The starting design is an 89-residue minibinder that lays its first two helices against arsenate reductase from Flavobacteriaceae. The structures here are computed rather than measured, so every effect on binding is a prediction.

Target sequence: MKKVLYLSTCNTCKRILSEVNTEGFELQDTKKTPASKEDIELLRQHVDSYEALINRRAQLWQKRGLKNQDLSEEDYKALLLEHYSFIKRPIFIDGNQVFIGNSKKVVEALKVHLGE

Starting binder sequence: GSEEEENAIHHYDDVYENVEPDPEKDKVFENVAKVMNGEQVNLSEEEKEKILRIFKETAEEFAKEEGSEEAEERAKKLIAYVERKFAQQ

The two are predicted to dock like this:
């Protein structure tokens, strides 16, 4: 599978997409087509928890008051499915390799993987 | 929400995603989010002024890194929206 989960209103996503070769990748705008249960379950196999996929900096996270709640893994999975702003972005899936988020270290690893 | 509100939320998220981990900036962004959300913040006028200053500087720095006229305009709109919300406190 070669897929990118991104957000079209995220300029950071657009910049990263412009810096790498996305040929052969399905580009999925999570605002139009939210991450599926299957996508989230696949990603879960590459991280230690559903919590690791959560974007805690999102304004909606603040609005919901979630940082002060004792959330279960099932709760985090439900949140990831509820709204596109709750998942970290972008996410590149290339077979058994996943690259999650926009940190400098992750983007550097992505570029090495894609043969920048 | 309104189109203006939705755009402000998206741009807030984009700016904050590019901030290096920093407890002071995390507190700034947390308070900005509360005010954008319509919550009252129990802060002194001096504390509110400091929060606005740091938020504005951060949004402007991000716009400069993007380096386009569109980026500057988005930053101006976001800052104005946040300033208006603080004035409504």
């Amino acid at each position: 599978m070669k897929k990118v989960l991104y957000l079209s209103t995220c300029n950071t996503c657009k910049r990263i997409l412009s810096e790498v070769n996305t040929e052969g990748f399905e580009l999925q705008d999570t605002k139009k087509t939210p991450a599926s249960k299957e996508d989230i379950e696949l990603l879960r196999q590459h991280v230690d928890s559903y919590e690791a996929l959560i974007n805690r900096r999102a304004q909606l996270w603040q609005k919901r008051g979630l940082k002060n709640q004792d959330l279960s893994e099932e709760d985090y999975k439900a949140l990831l499915l509820e709204h596109y702003s709750f998942i970290k972005r972008p996410i590149f899936i290339d077979g058994n390799q996943v690259f999650i988020g926009n940190s400098k270290k992750v983007v550097e690893a992505l570029k090495v993987h894609l043969g920048e | 929400g309104s189109e203006e509100e939705e755009n402000a939320i998206h741009h807030y998220d984009d700016v904050y995603e590019n901030v290096e981990p920093d407890p002071e900036k995390d507190k700034v962004f947390e308070n900005v989010a509360k005010v954008m959300n319509g919550e009252q913040v129990n802060l002194s006028e001096e504390e509110k002024e400091k929060i606005l200053r740091i938020f504005k500087e951060t949004a402007e720095e991000f716009a400069k890194e993007e380096g386009s006229e569109e980026a500057e305009e988005r930053a101006k709109k976001l800052i104005a929206y946040v300033e208006r919300k603080f004035a409504q406190q």

Along the binder's first helix, Glu6 pairs with target Lys31, His10 meets target Thr9 and Tyr84, and Asp13 and Asp14 form hydrogen bonds to the target's backbone. Binder Tyr16, Val19 and Asp26 surround target Arg57, while the second helix runs past target Gln62, Lys63 and Lys67. Each trial mutates the parent, meaning the best design so far.

Does the H10E variant weaken or strengthen the predicted association with the target? It strengthens it greatly. Like the histidine, glutamate lies against target Thr9 and hydrogen-bonds to Tyr84, but it adds a salt bridge to target Lys31. Binder Arg74 also gains hydrogen bonds to target Thr9 and Asn11, while binder Asn18 loses its bond to Thr12. Placing a negative charge beside the lysine is the likeliest source of the gain. This variant becomes the parent.

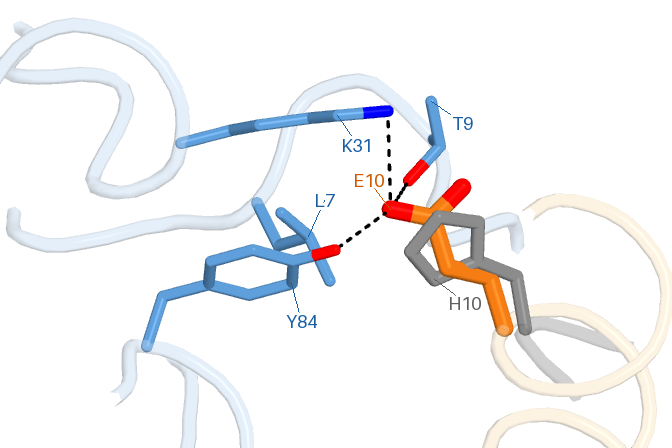
H10E with target Leu7, Thr9, Lys31 and Tyr84, showing the old side chain in gray, the new one in orange and target residues in blue. Throughout, dashed lines are the polar contacts of just the one model drawn; the text counts only contacts that most of the models share.

Would H11M be considered an affinity-maturing mutation? Yes, it matures the predicted affinity. The histidine has no lasting contact with the target, and methionine only grazes target Asn11. Elsewhere, binder Asn18 gains hydrogen bonds to target Thr12 and Asn102, and binder Glu66 settles against Arg15, though Glu10 fits less closely against Thr9. The benefit may therefore be indirect, coming from how the binder seats itself. H11M is carried forward.

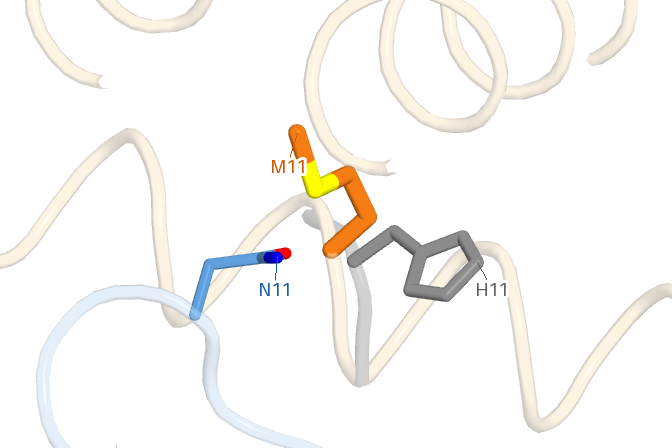
H11M beside target Asn11.

What happens to binding if we go with L43F? Nothing really; the prediction is roughly unchanged. Position 43 lies in a binder loop where neither leucine nor phenylalanine keeps in contact with the target, so the aromatic ring has no new surface to cover. The parent stays.

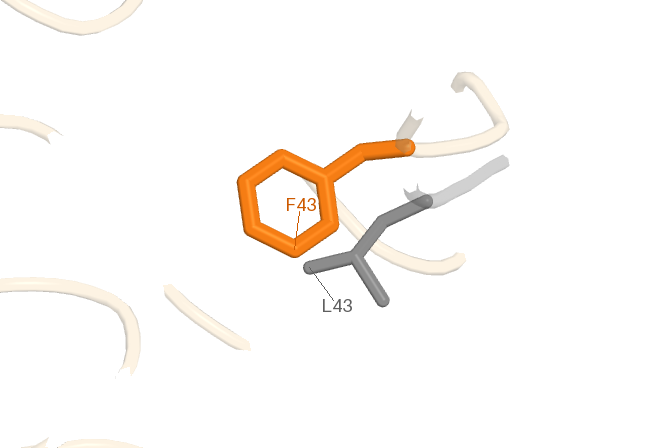
L43F, with no target residue near enough to be drawn.

Compared with the parent, does the version with I9K and S68E bind the target better? No, predicted binding declines sharply. Lysine still leans on target Gln59, as isoleucine does, but it brings a positive charge close to target Lys63. In a binder loop, Glu68 gives up the serine's faint touch on target Asn11, and binder Ala33 loses its backbone hydrogen bond to Gln59. Repulsion between the lysines is a plausible cause, although the mutations are not tested separately. Both are dropped.

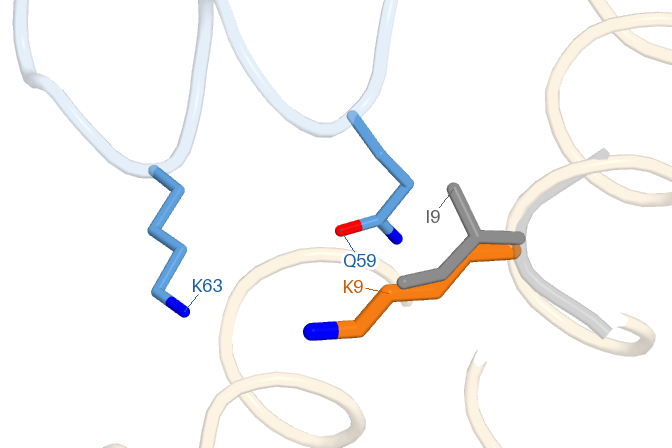
I9K with target Gln59 and Lys63.

Is Y16W likely to strengthen binding? No, it is predicted to weaken it greatly. Tryptophan retains the tyrosine's backbone hydrogen bond and side-chain contact with target Arg57, and it also reaches target Gln62. However, binder Asp26 loses its salt bridge to Arg57, and binder Ala33 loses its hold on Gln59 and Gln62. The larger ring seems to dislodge the second helix, so the parent keeps its tyrosine.

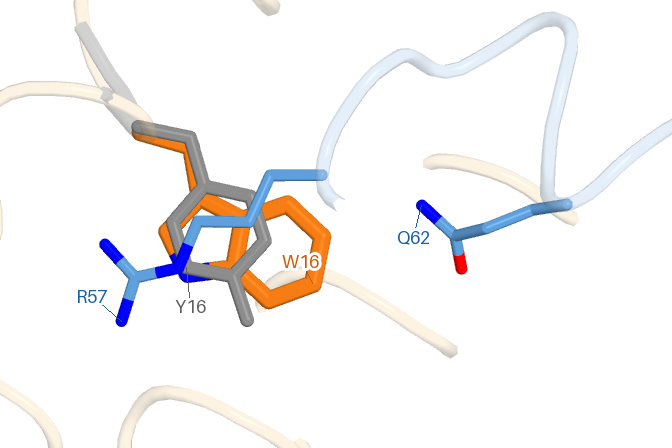
Y16W with target Arg57 and Gln62.

Does I9V weaken or strengthen the modeled association? It does neither. Valine is a carbon shorter than isoleucine but is likewise branched and nonpolar, and it rests against target Gln59 just the same. That carbon appears dispensable here, and the parent is unchanged.

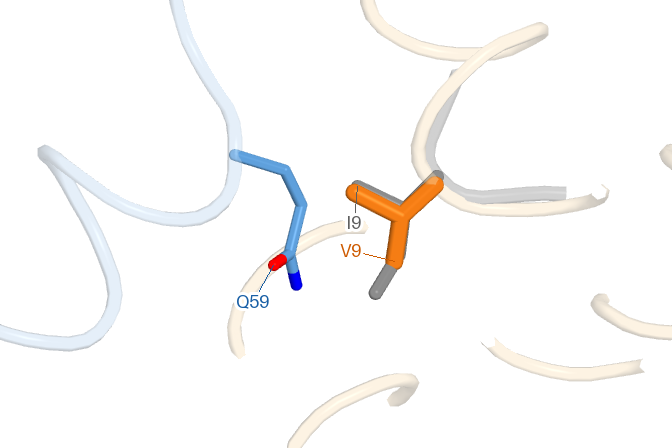
I9V beside target Gln59.

Would E10D count as an affinity-maturing mutation? No, predicted affinity stays flat. Aspartate preserves the glutamate's hydrogen bonds to target Thr9 and Tyr84 and its salt bridge to Lys31, while nestling against the threonine and tyrosine. The acidic group seems to matter more than the length of the chain carrying it. Glu10 stays.

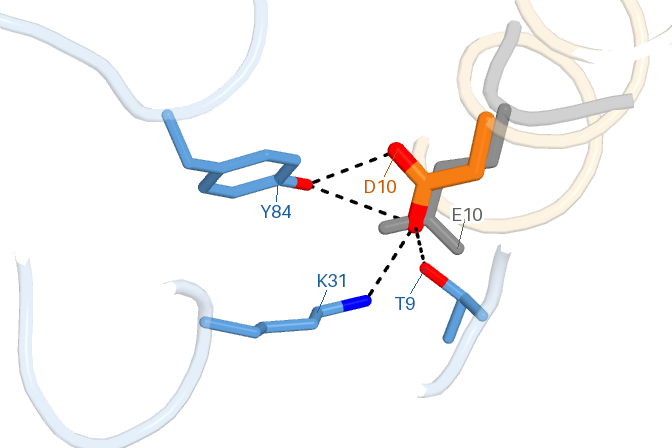
E10D with target Thr9, Lys31 and Tyr84.

What happens to binding with Y16K? It is predicted to get much weaker. Tyrosine lies against target Arg57, whereas the lysine variant cannot be placed reliably on the target, so its contacts cannot be read. Trading a ring for a positive charge beside an arginine is probably unfavorable. Together with the tryptophan result, this suggests a site that is particular about both size and chemistry. The mutation is discarded.

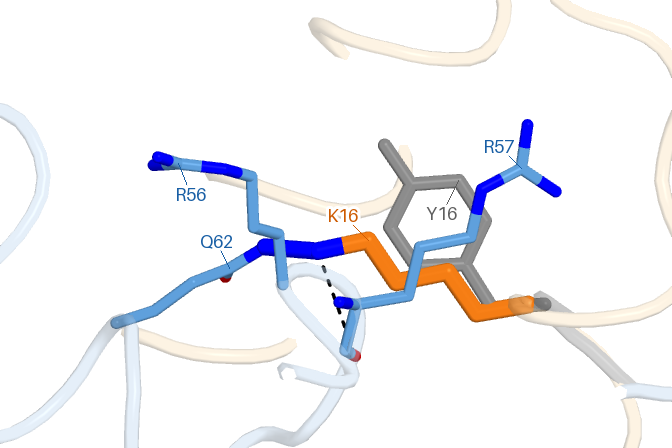
Y16K with target Arg56, Arg57 and Gln62.

Set against the parent, does the D13S version have improved binding? No, modeled binding falls steeply. Serine keeps the hydrogen bond to the backbone of target Gln59 but loses the aspartate's snug contact with Ala58. Nearby bonds reshuffle, with binder Tyr12 losing its hydrogen bond to target Gln62 and binder Glu17 replacing Asn18 as the partner of target Asn102. A hydrogen bond alone is apparently not enough, and the aspartate's charge may also matter on this arginine-rich surface. Asp13 is retained.

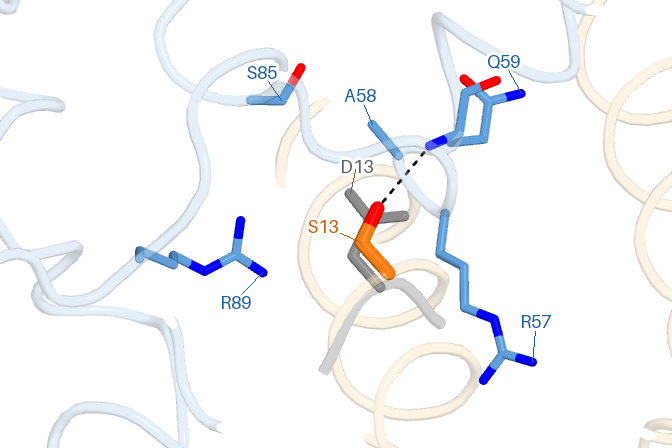
D13S with target Arg57, Ala58, Gln59, Ser85 and Arg89.

Are E17M and E60K together likely to strengthen binding? Yes, the prediction improves. Methionine gives up the glutamate's salt bridge to target Arg89, but it fits among target Cys10, Thr12, Arg89 and Asn102, and its backbone hydrogen-bonds to Asn102. Binder Ile9 now reaches target Leu60, and binder Asn18 switches from Asn102 to Arg15. Position 60, on the binder's third helix, makes no sustained contact before or after. Filling the space around position 17 is thus the more natural explanation, though no variant isolates it. Both mutations enter the parent.

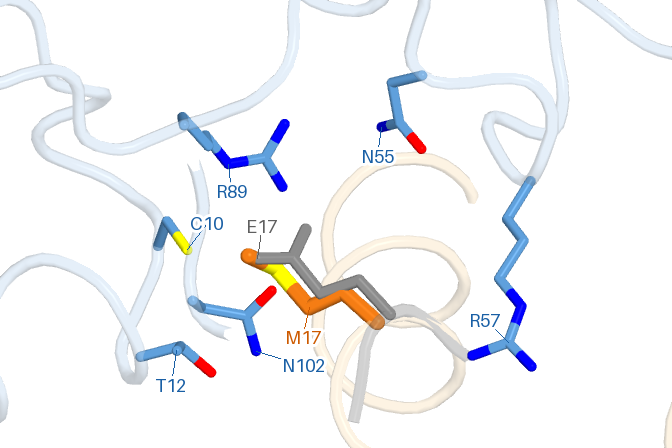
E17M with target Cys10, Thr12, Asn55, Arg57, Arg89 and Asn102.

Does the variant with E6A and E10K weaken or strengthen the predicted association? It weakens it severely. Both binder glutamates form salt bridges to target Lys31 in the parent. Alanine falls out of contact, while lysine loses the hydrogen bonds to target Thr9 and Tyr84 and sets a like charge near Lys31. Binder Ile9, Tyr12 and Met36 lose contacts too. The damage cannot be divided between the mutations, but it fits a preference for acid beside Lys31. Neither is kept.

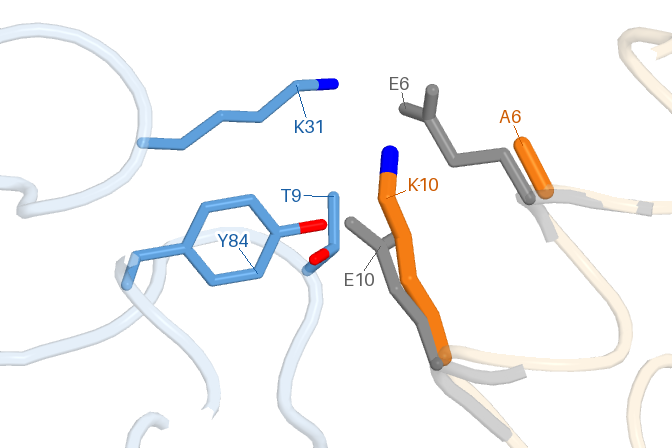
E6A and E10K with target Thr9, Lys31 and Tyr84.

Would I9L with F62K be considered affinity-maturing? No, the pair erodes predicted affinity. Leucine holds on to target Gln59 but misses Leu60, which isoleucine reaches. On the binder's third helix, lysine loses the phenylalanine's glancing contact with target Asn11 and Thr12. The salt bridge from binder Glu6 to Lys31 and the hydrogen bond from binder Arg74 to Asn11 also disappear. Either mutation could be responsible, and the parent stands.

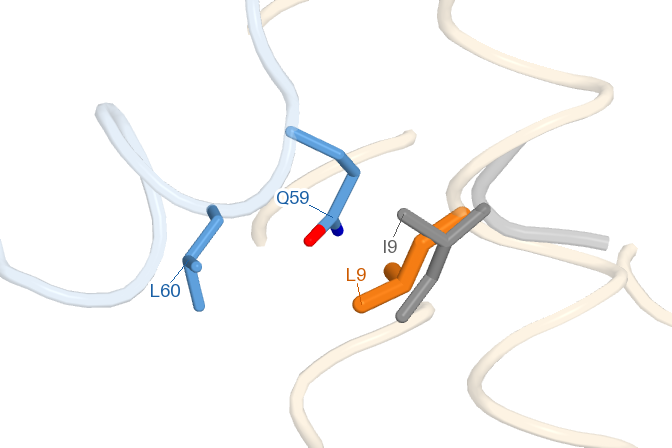
I9L with target Gln59 and Leu60.

What happens if we go with E66D? Predicted binding is about the same. From the binder's third helix, glutamate lies against target Asn11 and Arg15 and forms a salt bridge with the arginine. The shorter aspartate only skims these residues and Thr12. New hydrogen bonds from binder Glu70 to target Asn11 and from binder Asn18 to Asn102 may compensate, or the bridge may simply contribute little. Glu66 remains.

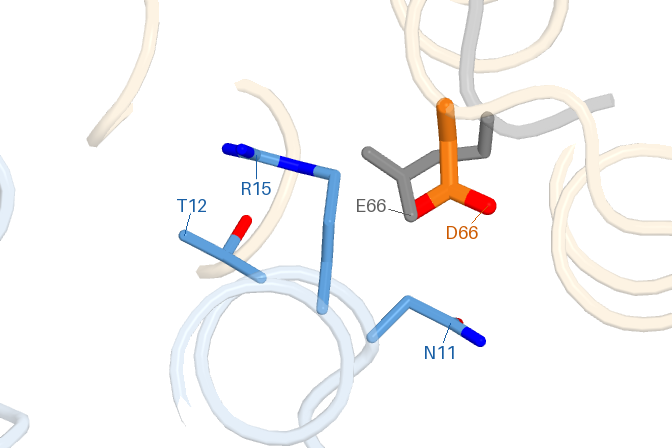
E66D with target Asn11, Thr12 and Arg15.

Relative to the parent, does the D14N version bind better? No, it is predicted to be on a par. Asparagine keeps the aspartate's contact with target Cys10 and its hydrogen bonds to the Asn11 backbone and Thr12 side chain, but loses the bond to the Thr12 backbone and the close fit against Asn11. A neutral group of similar shape appears to serve, so charge may be secondary here. The parent keeps Asp14.

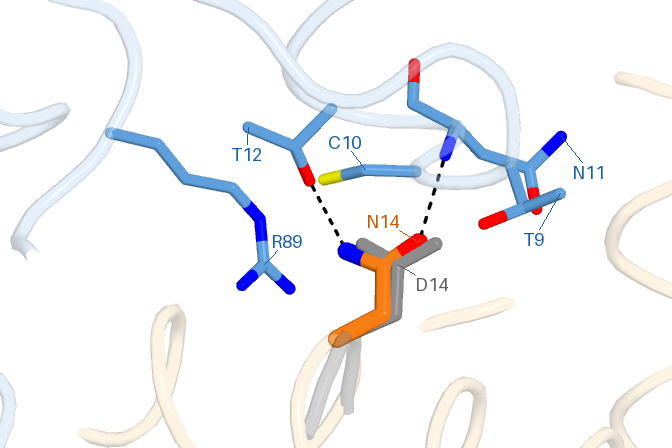
D14N with target Thr9, Cys10, Asn11, Thr12 and Arg89.

Is D13R likely to strengthen binding? No, the expected binding is far weaker. Aspartate tucks against target Ala58 and bonds to the Gln59 backbone, but with arginine no dependable binding arrangement emerges. A long, positive side chain probably suits neither the space nor the neighboring target Arg57 and Arg89. As with serine, losing the compact acid is costly, and the mutation is set aside.

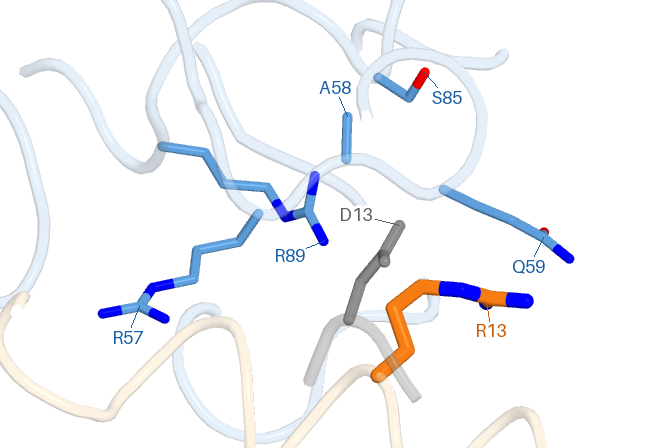
D13R with target Arg57, Ala58, Gln59, Ser85 and Arg89.

Does E66Q weaken or strengthen the computed association? Neither. Glutamine replaces the salt bridge to target Arg15 with a hydrogen bond and no longer lies against Asn11. Binder Met17 and Met36 slip away from target Cys10 and Gln59, respectively, without evident cost. Since shortening and neutralizing Glu66 are both tolerated, its salt bridge looks optional. The parent is unchanged.

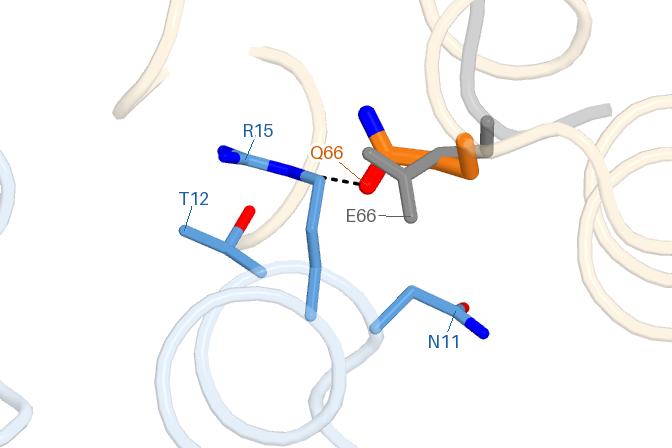
E66Q with target Asn11, Thr12 and Arg15.

Would M36G be an affinity-maturing mutation? No, it lowers predicted affinity. Methionine on the binder's second helix rests against target Gln59, while glycine merely brushes Lys63. Binder Ile9, Ala33 and Asn37 also lose their contacts with Gln59, although the backbone of binder Ala8 gains a hydrogen bond to it. The methionine probably helps organize this cluster, and glycine may also loosen the helix. Met36 stays.

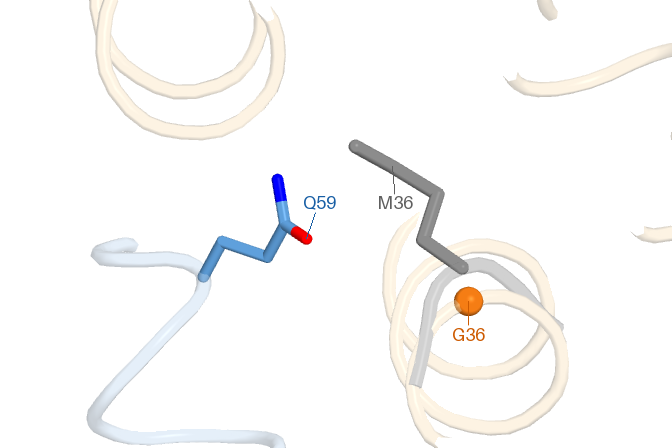
M36G beside target Gln59.

What happens to binding with I9V in the present parent? Nothing much changes in the prediction. Valine keeps the contact with target Gln59 but falls short of Leu60. Reaching Leu60 therefore seems inessential, which also argues against blaming that lost contact alone for the result with I9L and F62K. Ile9 is retained.

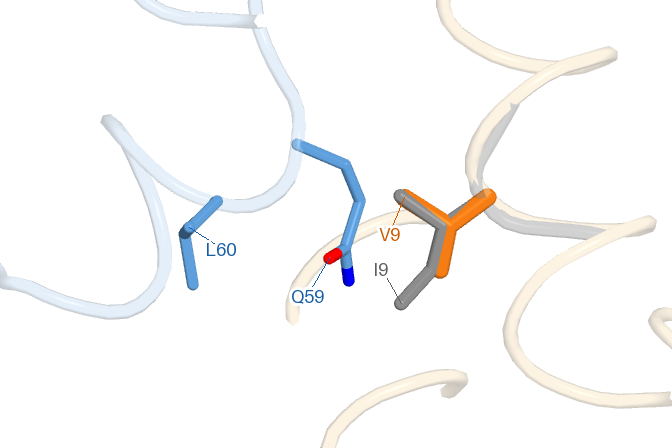
I9V with target Gln59 and Leu60.

The best design carries H10E, H11M, E17M and E60K. It is predicted to bind far better than the starting design, and its interface is modeled with confidence.

Final binder sequence: GSEEEENAIEMYDDVYMNVEPDPEKDKVFENVAKVMNGEQVNLSEEEKEKILRIFKETAKEFAKEEGSEEAEERAKKLIAYVERKFAQQ

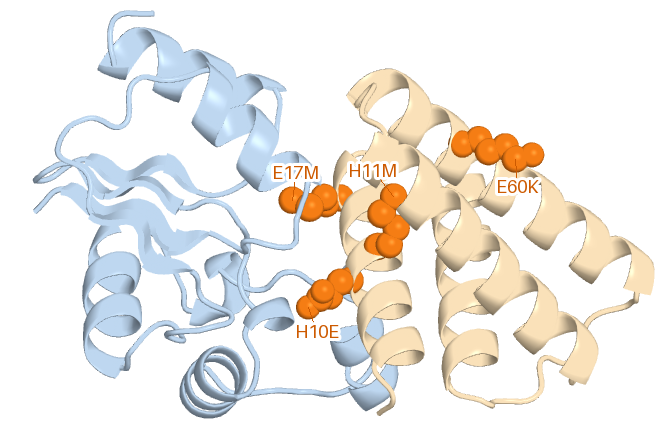
The whole final complex, with the target in pale blue, the binder in pale orange and side chains that differ from the start as orange spheres.

For this target, the predictions favor an interface carried by the binder's first helix. Position 10 needs an acid, either glutamate or aspartate, to join Glu6 at target Lys31. Position 13 favors aspartate against target Ala58 and the Gln59 backbone, and position 16 favors tyrosine beside target Arg57. Position 14 accepts aspartate or asparagine for hydrogen bonding to target Asn11 and Thr12.

Nonpolar side chains complete the predicted fit: isoleucine or valine at 9 and methionine at 36 around target Gln59, methionine at 11, and probably methionine at 17 between target Cys10 and Arg89. Binder positions 43 and 66 tolerate the substitutions tried. The predictions argue against a bulkier ring at 16, against trimming 13 to serine or 36 to glycine, and against positive charges facing the target's lysines and arginines, directly at 13 and 16 and, from paired mutations, at 9 and 10.